The nanobody in this run covered a mostly helical patch on a DUF6922 domain-containing protein from Chloroflexota. Aromatic and aliphatic side chains made up much of that surface, with arginines and aspartates around them. All structures and outcomes described here came from computation, and none was measured in an experiment.

Target sequence: MNDENRLPKSAYRYFWEIDPAQLDVSAHPRYVIERLLEYGDFPELRWLFRRFPREQIVDTLKRSRQLSRRRAAFWALYFDVPSHSVRCLQKPFHQQRDAIWPY

Starting nanobody: QVQLVESGGGLVQPGGSLRLSCAASGISIRSLVKGWYRQAPGKQRELVARSIVFEPPSYADSVKGRFTISRDNDKSTVYLQMNSLKPEDTAVYYCNILYSYGSLSYFGESWGQGTQVTVSS

Numbering runs sequentially along each chain, without an antibody scheme. At the start, the nanobody's CDR1 lay against the target's F42, F74 and Y78. CDR2 covered the target's helix from F42 to F49 and reached R54 and Y78, while CDR3 lay mainly along R70 to Y78. Each variant was built on, and compared with, the best design so far, called the working design. Replacements were always in the nanobody.

## Variant 1: F54W and F107I

This pair came out behind in the prediction. In CDR2, F54 had packed against the target's F42, L45, R46, F49 and Y78, with a backbone hydrogen bond to Y78. Tryptophan kept that packing and added the target's F74 and W75. In CDR3, F107 had covered the target's R70, A73, F74 and L77, whereas isoleucine reached only F74. The lost coverage may have been costly, but neither replacement was tested alone.

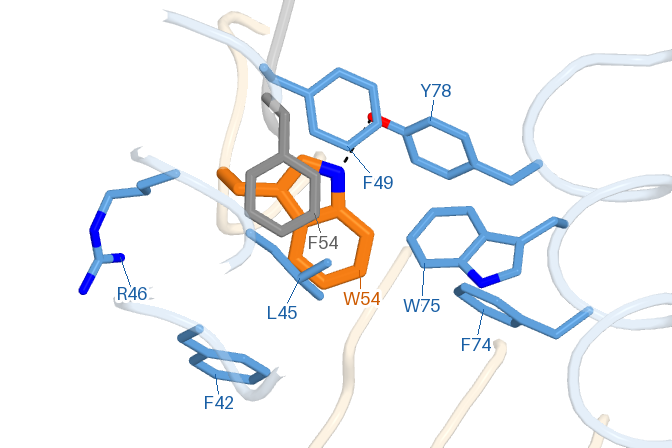
F54W beside the target's F42, L45, R46, F49 and Y78, with the old side chain gray, the new one orange and target residues blue. These views use one predicted model apiece and draw its polar contacts as dashes; the text follows the consensus of the predictions, so the two can differ.

## Variant 2: L98Y

With L98Y, computed binding went down. The CDR3 leucine had nestled against the target's F74, L77 and Y78, and tyrosine kept only L77. A long, rigid ring probably fitted this hydrophobic spot less well than a compact, branched side chain.

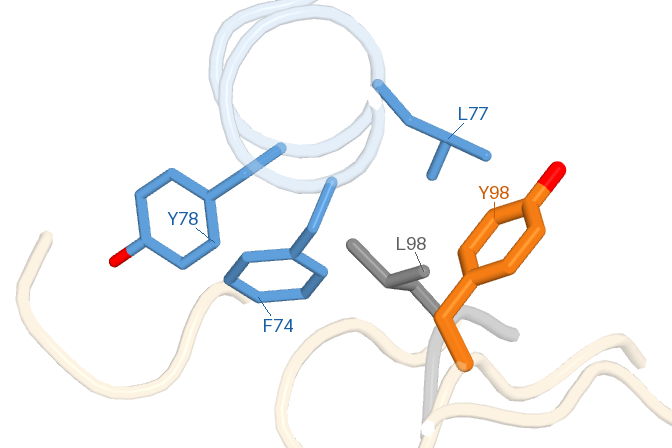
L98Y with the target's F74, L77 and Y78.

## Variant 3: S105Y

S105Y ranked about level with the working design, which was retained. The backbone of this CDR3 serine had hydrogen-bonded to the target's R70, while tyrosine packed against that arginine instead. One modest interaction seemed to have been traded for another.

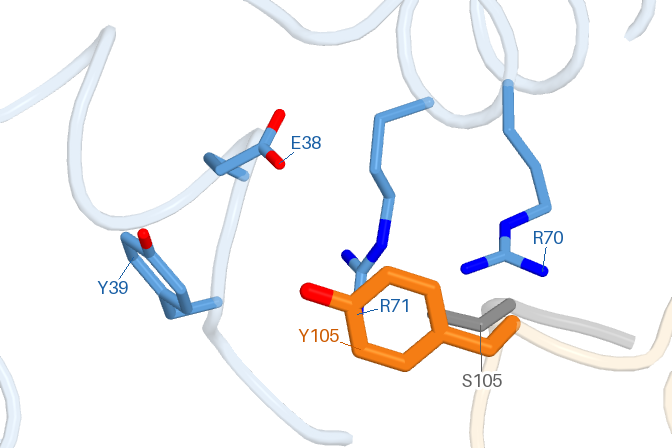
S105Y near the target's R70 and R71.

## Variant 4: F54V and E109V

Together these ranked far lower, and the model could not place the nanobody reliably. Valine was much smaller than the well-packed ring of F54, whereas E109 in CDR3 had only grazed the target's L77. That made position 54 the likelier cause, although the pair could not establish it.

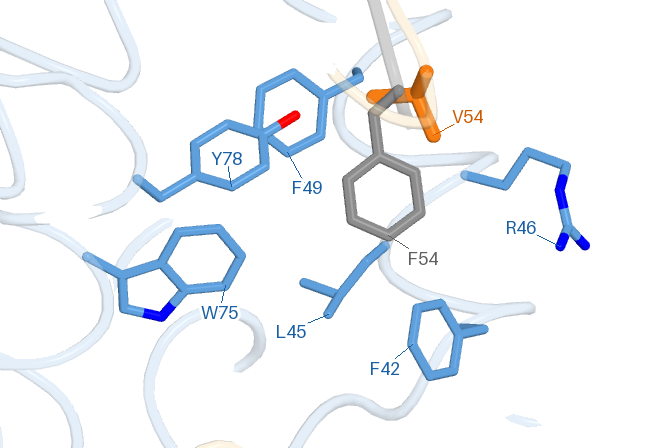
F54V laid onto the earlier design's pose, with the target's F42, L45, R46, F49 and Y78.

## Variant 5: L104W

The modelled interaction got weaker with L104W. The CDR3 leucine had packed against the target's F42, L45, R71, F74 and W75. Tryptophan kept all of these and added a hydrogen bond to the target's D41, so the contacts did not explain the decline.

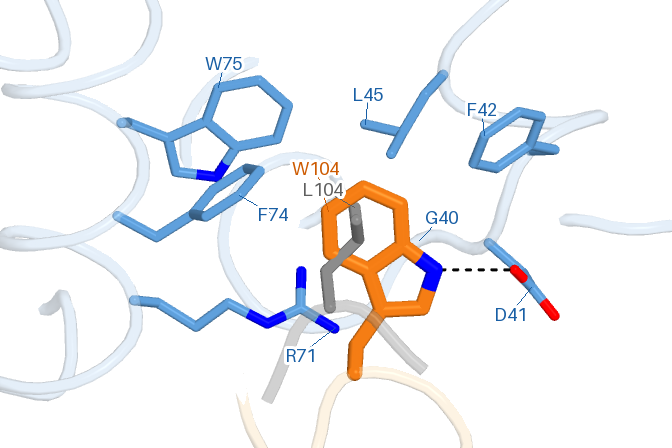
L104W among the target's D41, F42, L45, R71, F74 and W75.

## Variant 6: F107Y

F107Y left computed binding essentially unchanged and was not adopted. Tyrosine still lay on the target's A73, F74 and L77, though no longer on R70. The ring shared by both residues apparently supplied most of what mattered.

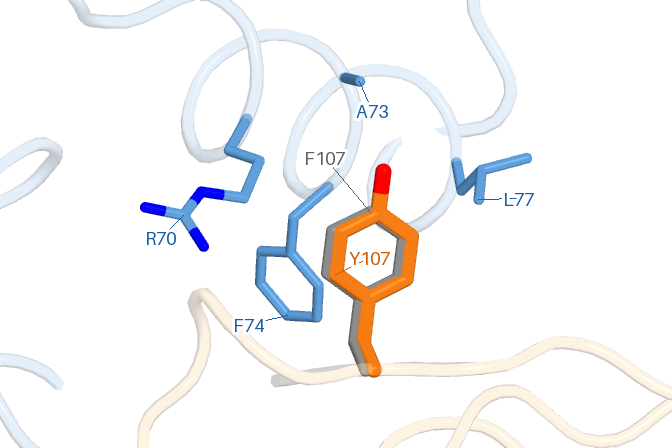
F107Y with the target's R70, A73, F74 and L77.

## Variant 7: L32N

L32N was computed to be unfavorable. In CDR1, leucine had rested on the target's F42 and F74, while asparagine made no lasting contact. The nanobody's V33 and F54 picked up some packing, but R30 left the target's F42, and the backbone hydrogen bonds from F54 and S105 disappeared. A polar amide was probably a poor partner for the target's phenyl rings.

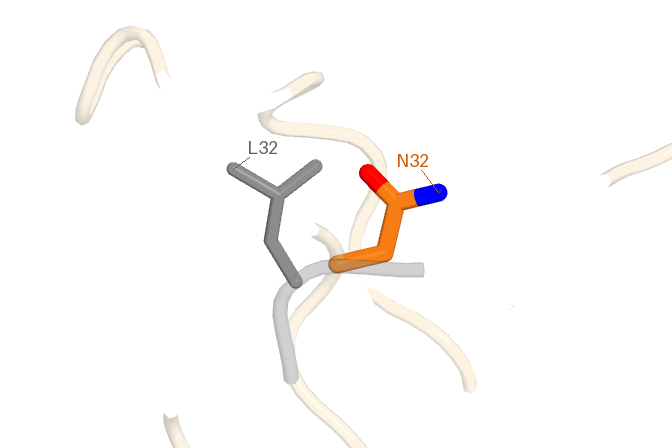
L32N with the old nanobody laid onto the new pose and no target residue close enough to draw.

## Variant 8: F54Y

This variant ranked lower. Tyrosine retained the target's F42 and R46 but lost L45, F49 and the interactions with Y78. It differed from phenylalanine only by a hydroxyl, which suggested that this largely nonpolar site had little room or use for a polar tip.

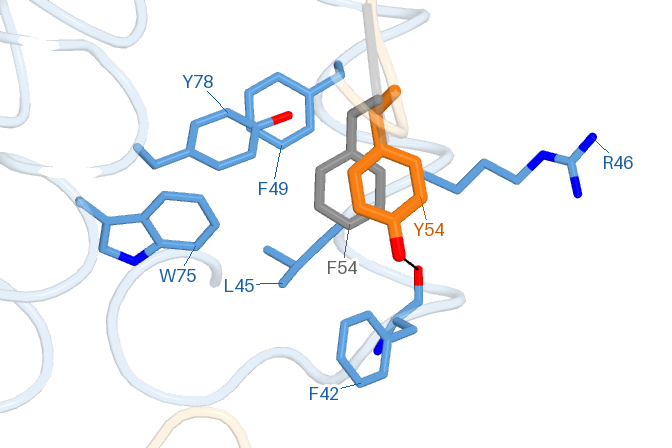
F54Y with the target's F42, L45, R46, F49 and Y78.

## Variant 9: F54S

F54S came out behind in the prediction. Serine had no stable contact where the ring had bridged the target's helices. The nanobody's R50 and L104 found the target's D80 and D41, respectively, but E55 lost its packing on the target's F49 and S105 its bond to R70. Removing the large hydrophobic group appeared to unsettle the wider interface.

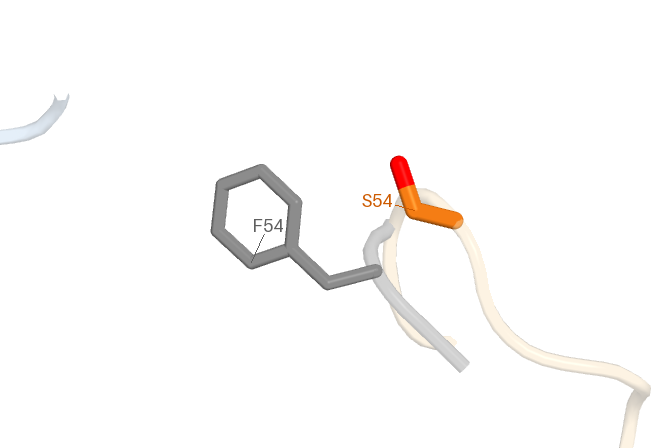
F54S with the old nanobody laid onto the new pose and no target residue near enough to show.

## Variant 10: L104K

Computed binding fell with L104K. Lysine abandoned the leucine's largely hydrophobic surroundings, hydrogen-bonding to the target's Y14 and the backbone of Y39 and lying against D41. The nanobody's F54 also lost its backbone bond to the target's Y78. As with tryptophan here, new polar contacts brought no predicted benefit, and leucine's size and nonpolar character seemed the better match.

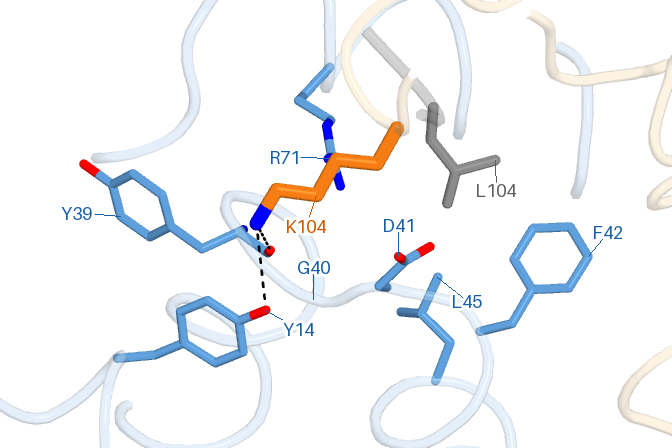
L104K with the target's Y14, Y39, D41, F42, L45 and R71.

## Variant 11: E55R

E55R was computed to be strongly unfavorable, leaving no trustworthy binding pose. The CDR2 glutamate had formed a salt bridge with the target's R54, hydrogen-bonded to Y78 and packed on F49. Reversing its charge probably turned attraction into repulsion, in a region where the nanobody's R50 already sat close to the same target arginine.

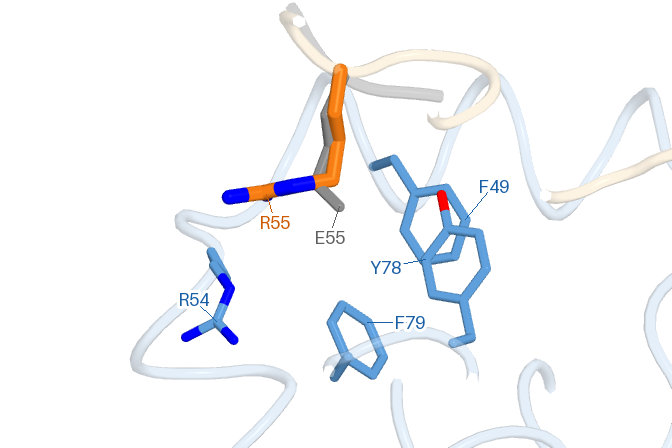
E55R with the target's F49, R54, Y78 and F79.

## Variant 12: I52F

I52F came out ahead in the prediction and became the working design. Both side chains at this CDR2 position packed on the target's Y78. After the change, the nanobody's F54 also reached the target's W75 and E55 packed on Y78, although F54 lost its backbone hydrogen bond. The phenyl ring may have met the tyrosine more broadly and helped seat the loop.

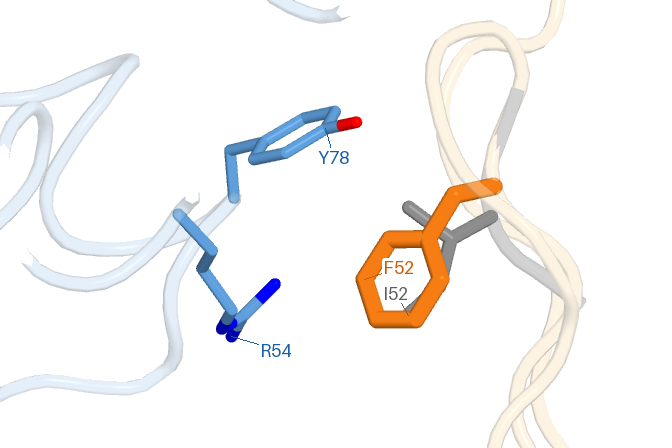
I52F beside the target's R54 and Y78.

## Variant 13: L32I and S105D

The modelled interaction got stronger with this pair, and both were carried forward. Isoleucine kept the target's F42 and F74 and added Y78. In the working design, S105 had contacted the target's R70 and hydrogen-bonded to R71, and aspartate now formed a salt bridge with R71. The nanobody's L104 lost the target's W75. Better packing and charge pairing were both plausible contributors, but their effects were not separated.

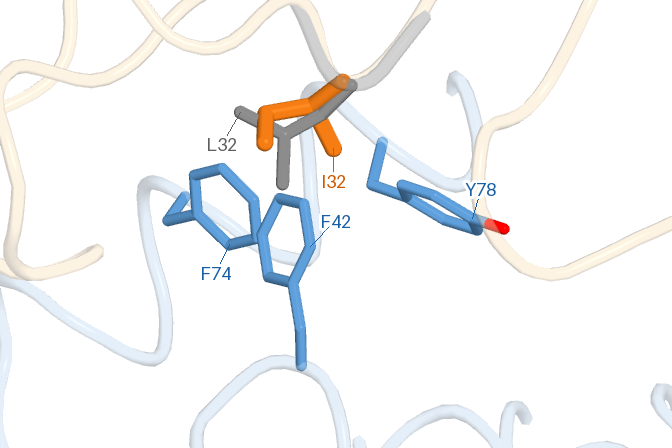
L32I with the target's F42, F74 and Y78.

## Variant 14: S100V

S100V made no clear difference to the ranking, so serine stayed. It had no persistent target contact from its place in CDR3, and valine only brushed the target's F42 and F74. The nanobody's L104 gained packing on the target's F42 and L45, while R30 lost a salt bridge to the target's D41 and approached the positive R46. These shifts may have cancelled.

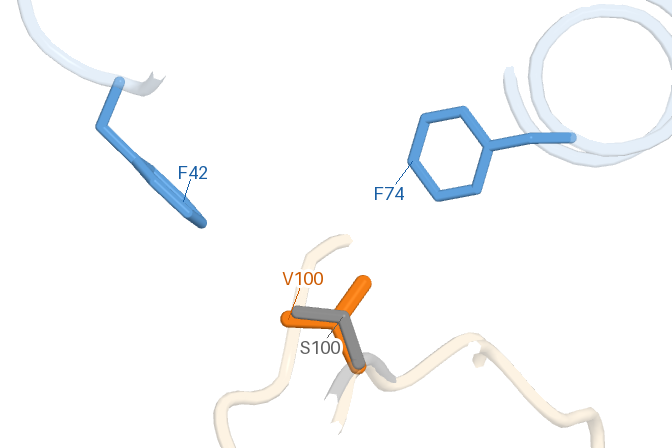
S100V near the target's F42 and F74.

## Variant 15: F54Y and F107R

Computed binding dropped sharply, and no dependable pose emerged. F54Y had already been unfavorable alone in an earlier background. F107R additionally put a positive charge where a ring had covered the target's A73, F74 and L77, not far from R70. Disturbing both aromatic contacts was probably too much, though arginine's share remained unknown.

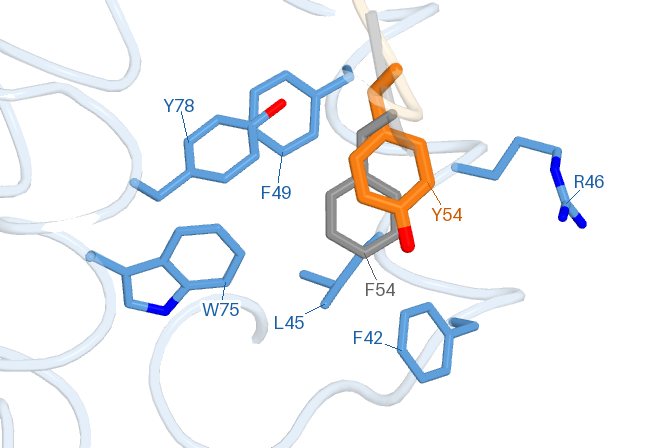
F54Y with the target's F42, L45, R46, F49, W75 and Y78.

## Variant 16: V33I and F52W

This combination ranked lower. Both positions, in CDR1 and CDR2, still packed on the target's Y78, and tryptophan also reached R54. The nanobody's R50 exchanged its hydrogen bond to the backbone of the target's Y78 for a salt bridge with D80. Enlarging both residues may have crowded the tyrosine, but the contacts gave no clear cause.

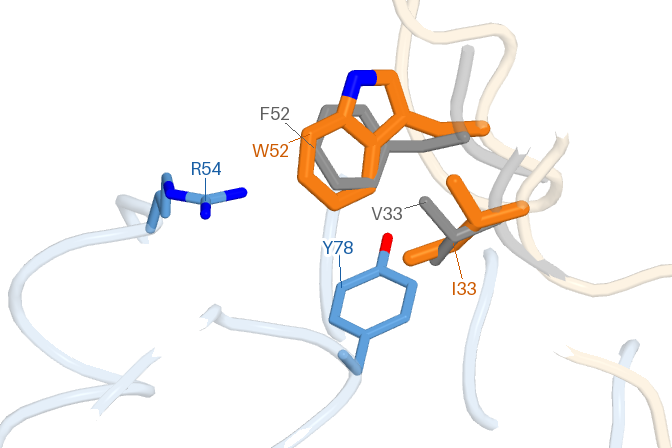
F52W and V33I with the target's R54 and Y78.

## Variant 17: R30W and L98W

These replacements came out far behind in the prediction. In CDR1, W30 kept the packing on the target's F42 but lost the arginine's salt bridge with D41. W98 held only the target's L77, giving up F74 and Y78 just as tyrosine had. The nanobody's R50 also lost its bond to the target's Y78 backbone, and F107 left A73. Either replacement could have contributed.

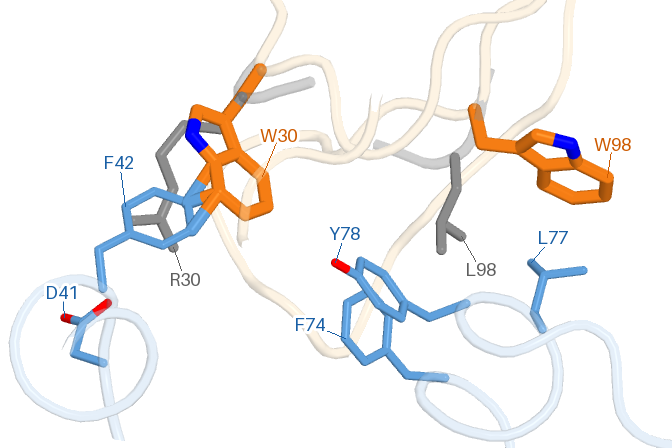
L98W and R30W with the target's D41, F42, F74, L77 and Y78.

## Variant 18: K34M and S58I

Computed binding went up, and both replacements entered the working design. Neither position 34 in CDR1 nor 58 in CDR2 made a sustained target contact before or after. The only gain was packing of the nanobody's E109 on the target's L77. An indirect effect on loop shape was possible, but the contacts explained little and neither replacement could be credited alone.

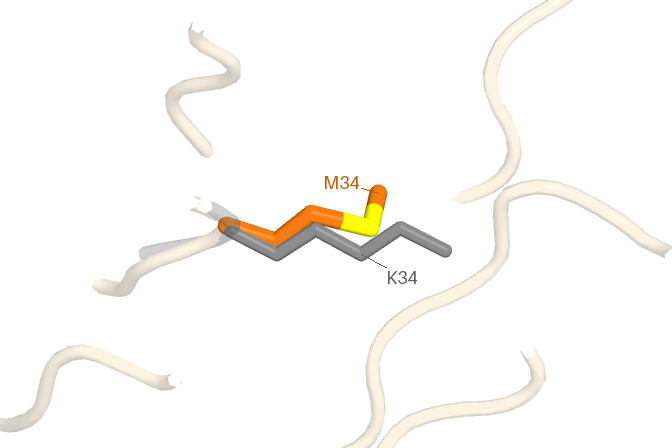
K34M, with no target residue close enough to draw.

## Variant 19: I32V and F52L

The modelled interaction got much weaker. Valine lost the isoleucine's hold on the target's F42, F74 and Y78, while L52 still touched Y78. The nanobody's F54 regained its backbone hydrogen bond and E55 packed on the target's R54, but the packing gained in variants 12 and 18 disappeared. Shrinking both side chains probably left the aromatic surface underfilled.

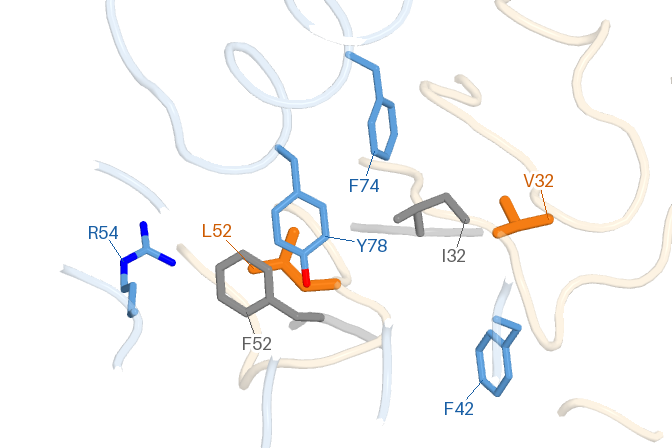
I32V and F52L with the target's F42, R54, F74 and Y78.

## What the target favored

The best design overall was variant 18, carrying L32I, K34M, I52F, S58I and S105D. It ranked far higher than the starting nanobody, and its interface was predicted with confidence.

Final nanobody: QVQLVESGGGLVQPGGSLRLSCAASGISIRSIVMGWYRQAPGKQRELVARSFVFEPPIYADSVKGRFTISRDNDKSTVYLQMNSLKPEDTAVYYCNILYSYGSLDYFGESWGQGTQVTVSS

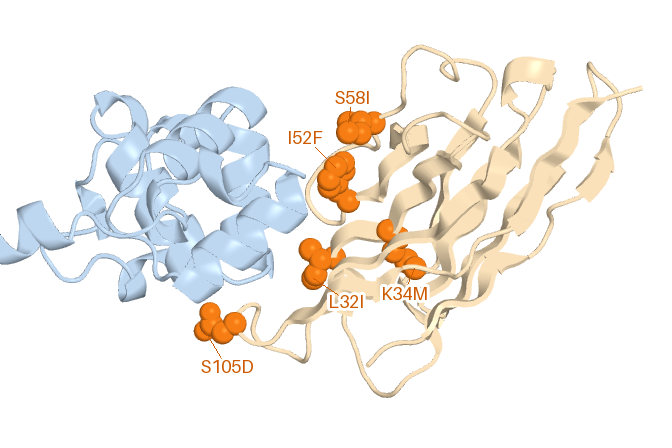
The whole final complex, with the target pale blue, the nanobody pale orange and side chains that differ from the start as orange spheres.

The predictions favored close hydrophobic coverage of the target's F42, F74, L77 and Y78. On the nanobody, that meant phenylalanine at 54 and 52, phenylalanine or tyrosine at 107, isoleucine or leucine at 32, and leucine at 98. Leucine also beat the alternatives tried at 104, although in the final model it packed only on the target's F74. Methionine at 34 and isoleucine at 58 were favored as a pair, for unclear reasons.

Around this core, the favored design paired opposite charges: the nanobody's E55 with the target's R54, D105 with R71, and R30 with D41. Only at 55 was the charge reversed, with a large predicted penalty.

The predictions argued against polar side chains at the nanobody's 32 and 54, lysine at 104, a positive charge at 55, bulky rings at 98 or 104, and shrinking 32 and 52 together. They favored side chains that fitted the surface over those that merely added size or contacts.